# Substitutions in a nanobody directed at an Aurantiacibacter Mor domain protein

The target was a Mor transcription activator domain-containing protein from Aurantiacibacter, and the sequence used may represent a single domain.

Target sequence: MATPNSFREIADVIGEDNAVRLIEALPTYRERSGRCWSERALLYVPKRISPDHHLAKILGQELADKLAEGFGGEMLKPANARIARRIVRDKLIRRRADDGGASIPDLSRAFHLTERQIRNILRRREVVGHQF

The binder was a 119-residue nanobody (VHH), numbered sequentially rather than by an antibody convention.

Starting binder sequence: QVKLEESGGGLVQAGRSLRLSCAASEHTSSLSIMGWFRQAPGKERESVAVISSSGSRISYADSVKGRFTISRDNAKKTLYLQMNSLKPEDTAVYYCAAQDDYNPFTFSWGQGTQVTVSS

The two are predicted to dock like this:
């Protein structure tokens, strides 16, 4: 399943850990696509973010200003926090297998997944950042 | 702190139209996103349509595209949903929701208005 653009775009600006924390705090709603549905967060980014804005309180003023610079006036619908965490987890698994030489049993133990789940993750290579 | 009151629900035959309104009151800050959500019996609440403060960003659920139109009048602090070509599967309680400009981490919700579409 393709990764929603909004999560990756947000993470490119504020980092993956901050993006997950932000998305976790946002209200969510059900969105239907065809016969399936998913839960998405909803975020409106103001063109300017004052220090008393809750985005500035959570991210700090510097990162909040970067969000406004990149997405000011936009309404974003990133994937929910569970999906965002899975994307980050799967990226780490692939990196450790590809760069670190970790075996499937090692990855299974480290990430608390079955070896079949690890094999499935490694078979489905995700393109991050530049796949567009 | 904002209070939201929906109106315009009711019983209507399939193929007909309804217009929902939502008045926002008792708030001291501006609102960023407003939207309509619905919950059918035995189902989870789902988004129907959302609109940004300027009106320049609108999103519809696939099931209502081309049939429903969301709009807002910021001077009157009122949100609207024009529902055309209603179907029995549109039957639900419809909720108005709004976000404070300064706090995107909570929604304020109205009490809901029942829309029932009969065959």
């Amino acid at each position: 399943m393709a990764t929603p653009n909004s999560f990756r775009e947000i993470a490119d600006v504020i980092g993956e850990d901050n993006a997950v924390r932000l998305i976790e705090a946002l209200p969510t709603y059900r969105e239907r696509s065809g016969r399936c549905w998913s839960e998405r967060a909803l975020l409106y980014v103001p063109k300017r973010i004052s220090p008393d804005h809750h985005l500035a309180k959570i991210l700090g003023q510097e990162l909040a200003d970067k969000l406004a610079e990149g997405f000011g006036g936009e309404m974003l619908k990133p994937a929910n926090a569970r999906i965002a965490r899975r994307i980050v987890r799967d990226k780490l698994i692939r990196r450790r297998a590809d760069d670190g030489g970790a075996s499937i049993p090692d990855l299974s133990r480290a990430f608390h997944l079955t070896e079949r789940q690890i094999r499935n993750i490694l078979r489905r290579r995700e393109v991050v950042g530049h796949q567009f | 702190q904002v209070k939201l009151e929906e109106s315009g629900g009711g019983l209507v035959q399939a193929g007909r139209s309804l217009r929902l309104s939502c008045a926002a009151s008792e708030h001291t800050s501006s609102l960023s996103i407003m939207g309509w959500f619905r919950q059918a019996p035995g189902k989870e609440r789902e988004s129907v349509a959302v609109i940004s403060s300027s009106g320049s960003r609108i999103s519809y659920a696939d099931s209502v595209k081309g049939r429903f139109t969301i709009s807002r009048d910021n001077a009157k602090k009122t949100l609207y949903l024009q529902m055309n070509s209603l179907k029995p599967e549109d039957t639900a309680v419809y909720y108005c929701a709004a976000q404070d400009d300064y706090n995107p981490f909570t929604f304020s919700w109205g009490q809901g208005t029942q829309v029932t579409v009969s065959s």

All structures and changes in binding came from computation, not experiment.

The site included a largely hydrophobic patch formed by target L22, A25, L26, L55 and I58, bordered by H53 and H54 and occupied by the binder's CDR3. CDR1 and CDR2 lay against target L42, Y44 and M75, while the framework met the strand carrying target Y29 and R30. Each design was built on, and compared with, the best sequence up to that point, termed the baseline.

## Design 1: Y102Q

The Y102Q variant was predicted to bind the target better than the starting binder. In CDR3, Y102 had packed against target D52 and H53 and formed a backbone-to-backbone hydrogen bond with H54. Glutamine kept the bond and gave up the packing. The contacts did not explain the gain, although a flexible amide may suit this polar edge better than an aromatic ring. Y102Q entered the baseline.

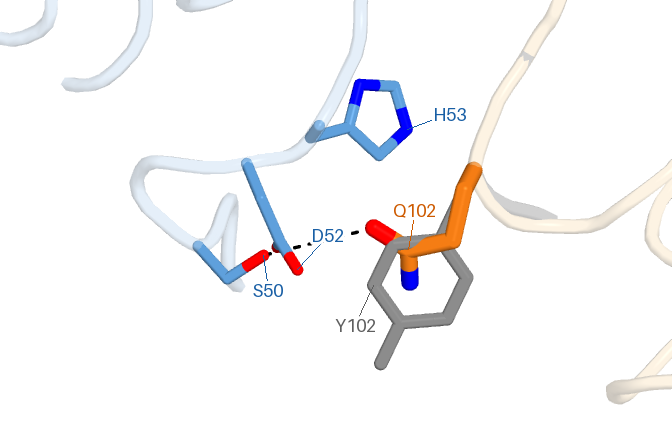
Y102Q near target S50, D52 and H53, with the old side chain in gray, the new one in orange and target residues in blue. The close-ups each come from a single predicted structure, whose polar contacts are dashed; the discussion ignores those that don't recur across predictions.

## Design 2: V50G

In the V50G variant, the predicted interaction with the target was greatly weakened. V50, in CDR2, had packed against target M75, and the glycine variant could not be placed reliably on the target. Removing the side chain probably cost hydrophobic contact and may have loosened CDR2. Valine was retained.

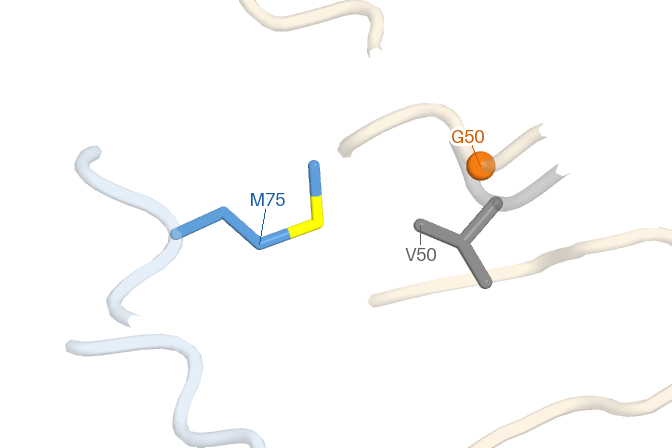
V50G beside target M75.

## Design 3: P104R

With P104R on the binder, predicted affinity fell sharply relative to the baseline. P104, in CDR3, had nestled among target L43, H53 and L55, whereas no dependable binding mode emerged with arginine. A long, charged side chain was probably a poor fit between the leucines, and the loop also lost proline's backbone constraint. The substitution was dropped.

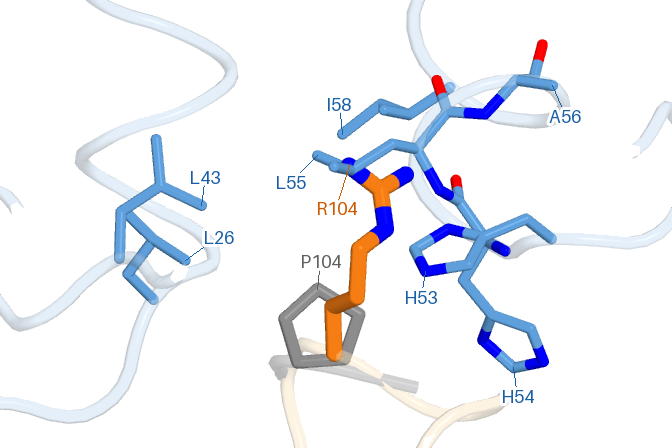
P104R overlaid on the earlier design's pose, near target L43, H53 and L55.

## Design 4: F105V

The computed outcome for F105V, compared with the baseline, was a large loss in binding. The ring of F105, in CDR3, had contacted target L22, A25, L26, H54 and I58. The variant's position on the target was uncertain. Valine, although hydrophobic, was presumably too short to fill this patch, and it was not adopted.

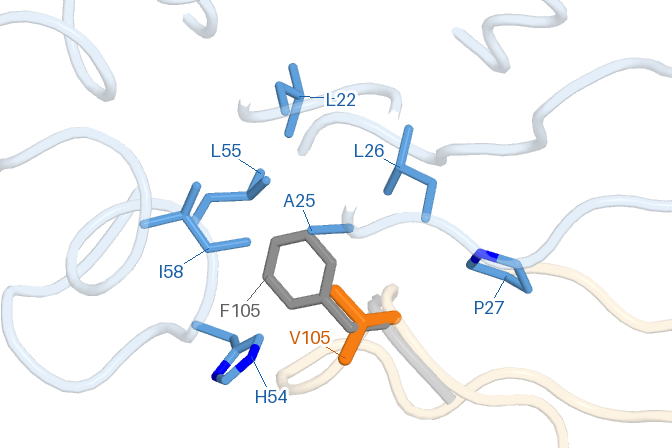
F105V among target L22, A25, L26, H54 and I58.

## Design 5: F105M

The binder carrying F105M was predicted to underperform the baseline by a wide margin. Methionine still reached target A25, L26, H54 and I58, but no longer L22. Together with the valine result, this suggested that the patch needed the breadth and rigidity of a ring as well as hydrophobicity. F105 was retained.

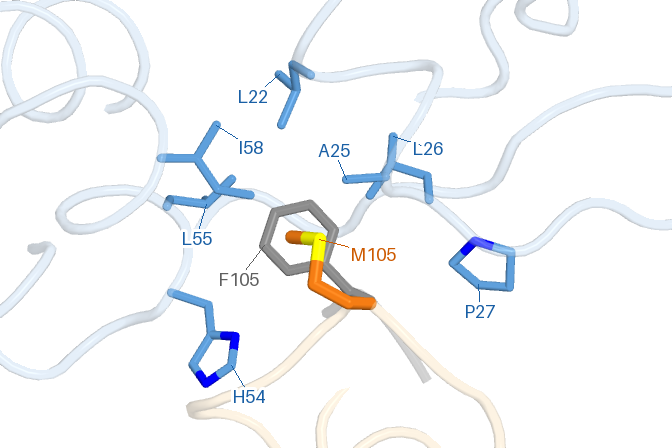
F105M among target L22, A25, L26, H54 and I58.

## Design 6: Q102E and N103D

The Q102E/N103D variant was predicted to bind the target worse than the baseline. Both CDR3 positions kept their contacts with target H54: a backbone hydrogen bond from position 102, and a hydrogen bond and packing from position 103. Replacing amides with carboxylates near target D52 may have introduced repulsion or a cost of shedding water, but this design could not separate the substitutions. Neither was kept.

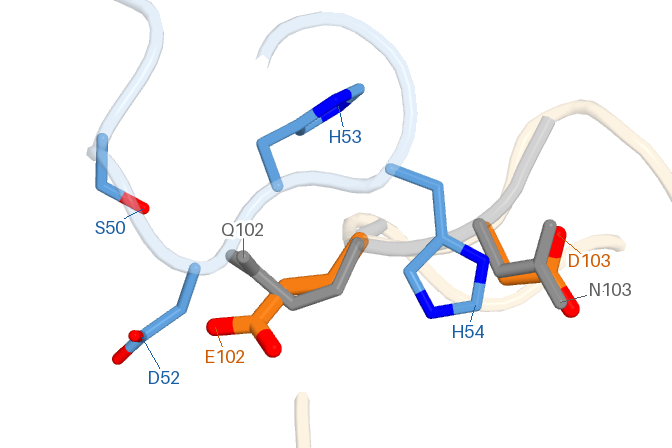
Q102E and N103D near target S50, D52, H53 and H54.

## Design 7: F107W

In the F107W variant, the modelled interaction with the target was strengthened. Like phenylalanine, tryptophan at this CDR3 position packed against target P27 and L42. With the partners unchanged, the gain plausibly came from the larger indole ring covering more of their nonpolar surface. F107W joined Y102Q in the baseline.

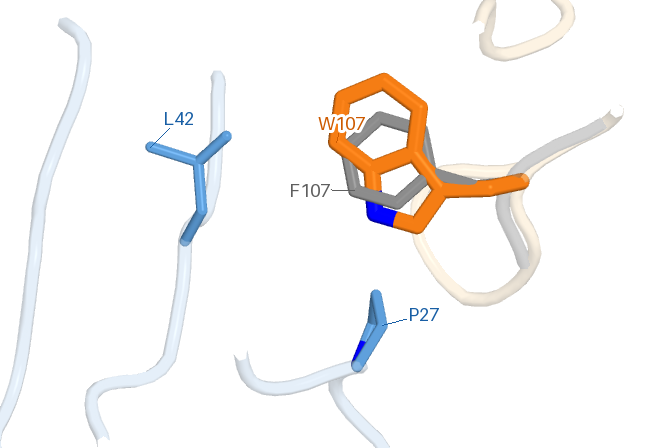
F107W against target P27 and L42.

## Design 8: S52D and N103Y

With S52D and N103Y on the binder, predicted affinity dropped far below that of the baseline. In CDR2, S52 had packed against target Y44, whereas aspartate only grazed Y44 and G73. Tyrosine at position 103 still packed on target H54 but lacked the asparagine's hydrogen bond.

Binder Q102 also lost a hydrogen bond to target S50. New packing of binder E46 on target W37, and of binder R57 on target E74, evidently did not compensate. Either substitution could have been responsible, and both were discarded.

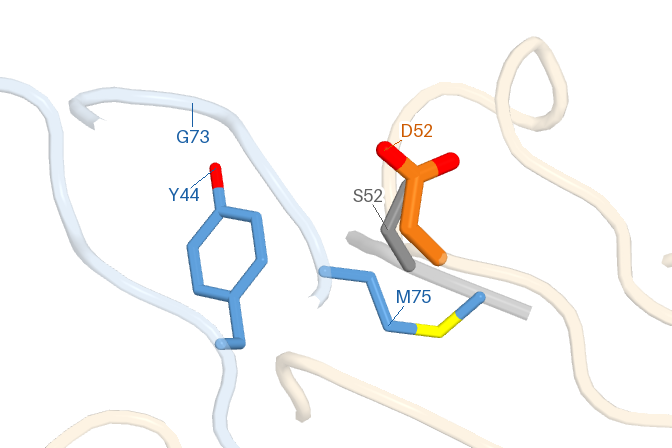
S52D near target Y44, G73 and M75.

## Design 9: Q102E

The predicted binding outcome for Q102E alone, relative to the baseline, was a loss. In this baseline, Q102 packed on target H53 and formed hydrogen bonds to target S50 and the H53 backbone. Glutamate kept only the backbone bond with H54, although binder V50 and Q99 gained contacts with target L42.

Glutamate resembles glutamine in shape, but its charged side chain cannot donate a hydrogen bond and may have been repelled by target D52. The same substitution could therefore have contributed to the loss in design 6. Q102 was retained.

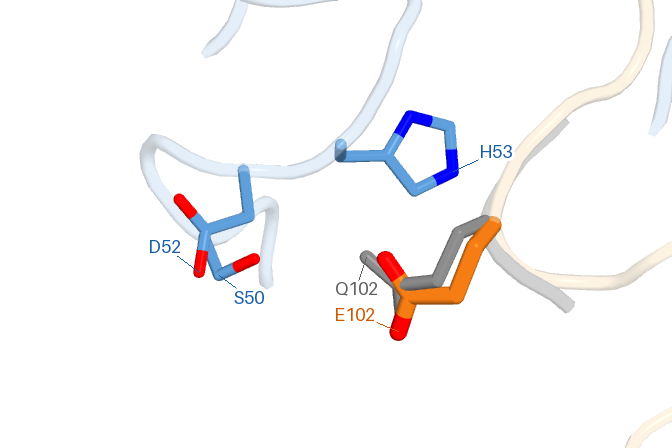
Q102E near target S50, D52 and H53.

## Design 10: S52W and P104I

The binder carrying S52W and P104I was predicted to fall well short of the baseline in binding. S52 had contacted target Y44, and P104 had contacted target L43, H53 and L55, but the variant yielded no credible complex. Tryptophan may have crowded the interface, or isoleucine may have altered the shape of CDR3. The causes could not be separated, and neither substitution was kept.

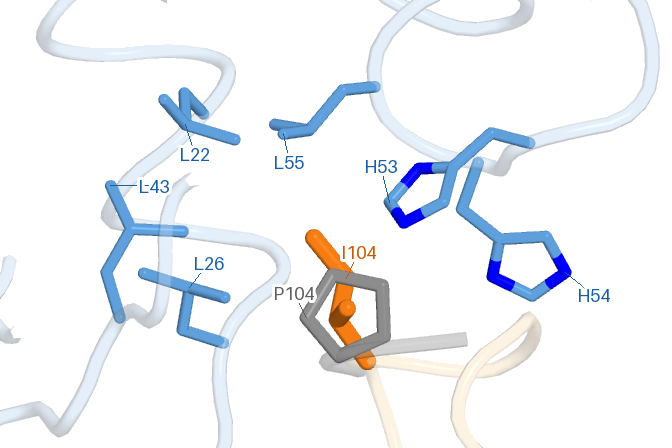
P104I near target L43, H53 and L55.

## Design 11: S32A and R57F

The S32A/R57F variant was predicted to bind the target better than the baseline. In CDR1, alanine packed against target Y44, as serine had. In CDR2, R57 had packed on target M75, and phenylalanine contacted both M75 and L42. Binder V50 also gained contact with target L42, while binder I33 lost contact with target Y44 and binder Q102 lost its bond to target S50.

Both substitutions made this face less polar, which probably suited the hydrophobic residues opposite, although neither was tested alone. Both entered the baseline.

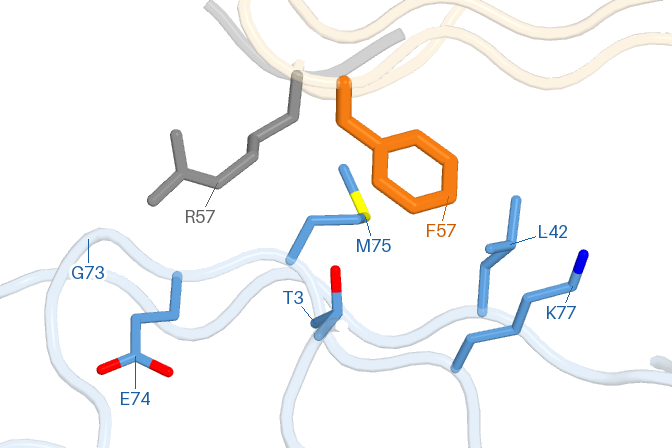
R57F near target L42, E74 and M75.

## Design 12: Q102L and P104Q

In the Q102L/P104Q variant, the computed interaction was severely weakened. Q102 had made backbone hydrogen bonds with target H53 and H54, and P104 had packed among target L43, H53 and L55. No trustworthy arrangement was found for the variant. Placing a nonpolar residue at the polar edge and a polar one between the leucines may have mismatched both positions, but their separate effects were unknown. The baseline was unchanged.

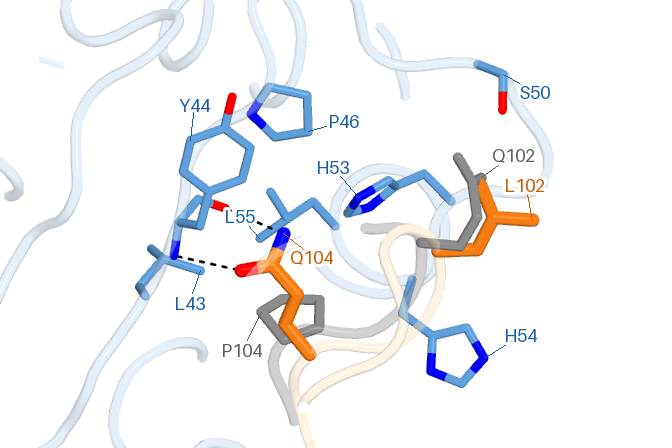
P104Q and Q102L near target L43, S50, H53, H54 and L55.

## Design 13: S52F

With S52F on the binder, predicted affinity decreased relative to the baseline. S52 had made only marginal contact with target M75, whereas phenylalanine packed on both Y44 and M75. The added contact thus did not account for the outcome. A bulky ring may have strained the neighboring packing, and serine was retained.

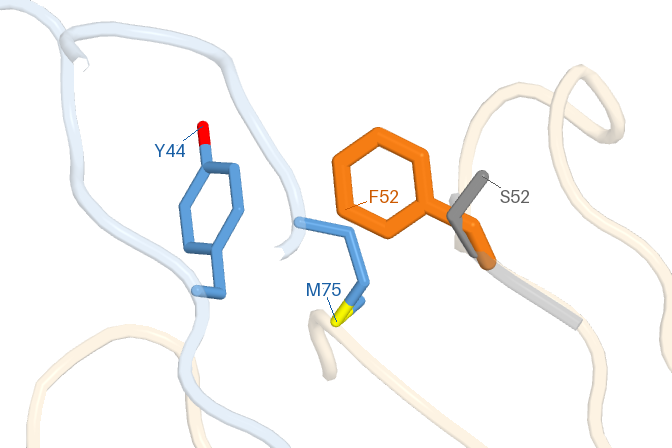
S52F beside target Y44 and M75.

## Design 14: A32P

The modelled outcome for A32P, set against the baseline, was a loss in binding. Proline packed on target Y44 as alanine had, and binder I33 regained contact with Y44. These contacts offered no explanation, but proline may have imposed an unfavorable backbone geometry on CDR1. Alanine was retained.

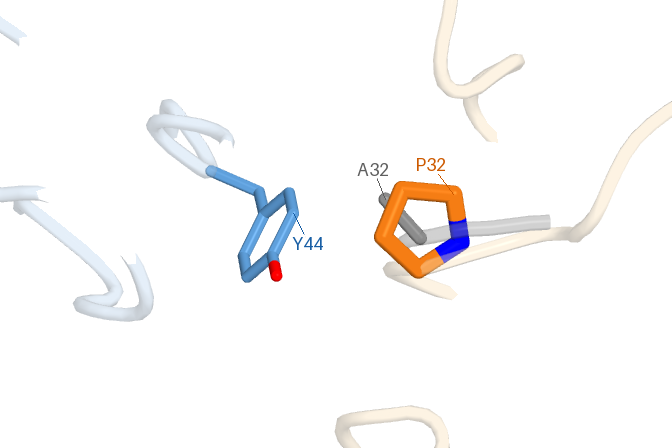
A32P beside target Y44.

## Design 15: S59W and Q102T

The binder carrying S59W and Q102T was predicted to bind far less well than the baseline. In CDR2, tryptophan packed against target E31 and K77, which serine had only brushed. Threonine packed on target H53 and kept the backbone bond with H54, but lost the one with H53.

Binder I33 gained contact with target Y44, but both I33 and F57 lost target L42, and framework S47 lost its backbone-to-backbone bond with target R30. Such scattered changes suggested that the binder had shifted, although neither substitution could be singled out. Both were dropped.

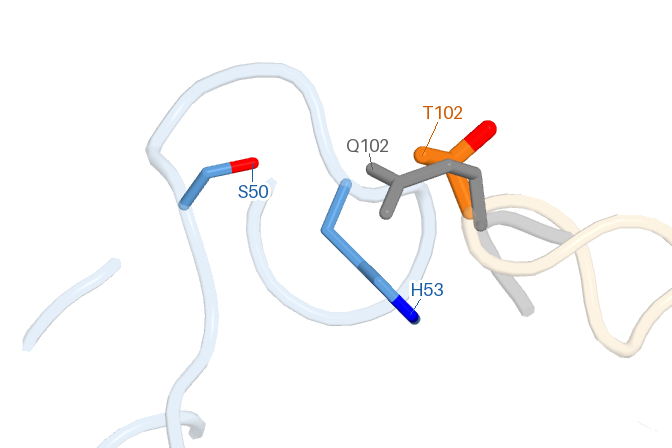
Q102T near target S50 and H53.

## Design 16: Q102G

In the Q102G variant, the predicted interaction was much weaker than in the baseline. Glycine preserved the backbone bond with target H54 but not the one with H53, and binder S47 lost a hydrogen bond to the backbone of target R30. Without a side chain at position 102, CDR3 may have been too flexible to hold its alignment. Q102G was not adopted.

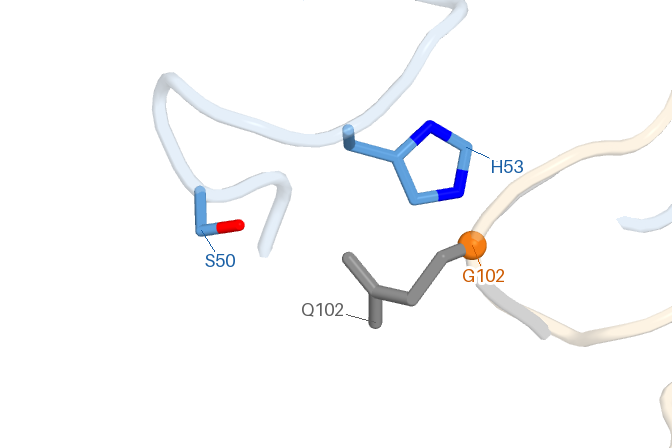
Q102G near target S50 and H53.

## Final design and target preferences

The best sequence overall was design 11, which carried S32A, R57F, Y102Q and F107W. It was predicted to bind far better than the starting nanobody, with moderate confidence in the modelled interface.

Final binder sequence: QVKLEESGGGLVQAGRSLRLSCAASEHTSSLAIMGWFRQAPGKERESVAVISSSGSFISYADSVKGRFTISRDNAKKTLYLQMNSLKPEDTAVYYCAAQDDQNPFTWSWGQGTQVTVSS

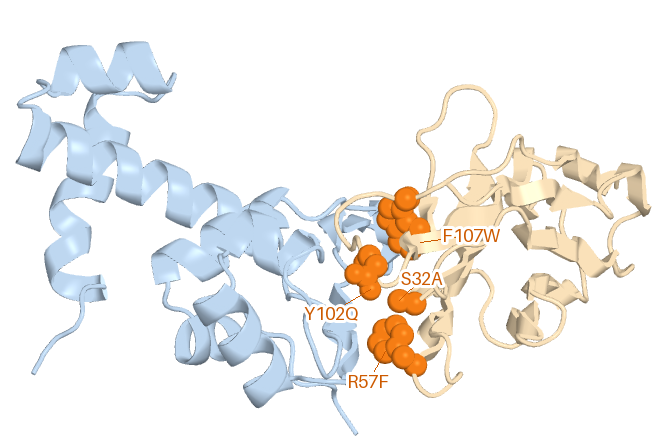
The final complex, with the target in pale blue, the binder in pale orange and the side chains that differ from the start as orange spheres.

The predictions favored a CDR3 with phenylalanine at position 105 on the patch around target L22, L26 and I58, proline at 104 among target L43, H53 and L55, and tryptophan at 107 over target P27 and L42. Valine or methionine at 105 was strongly disfavored, as was every design that replaced P104. Beside target H53 and H54, the neutral amide of Q102 was preferred to tyrosine, glutamate or glycine. N103 was replaced only in paired substitutions, neither of which helped.

Against target L42, Y44 and M75, the predictions favored nonpolar residues, namely V50 and the A32/F57 pair, alongside a small S52. Binder I33 completed this face, and the unaltered framework residues F37, E44, E46 and S47 engaged target Y29 and R30. The computed results argued against glycine at 50, proline at 32, acidic residues around 102 and a bulky ring at 52, where additional contact did not bring better predicted binding.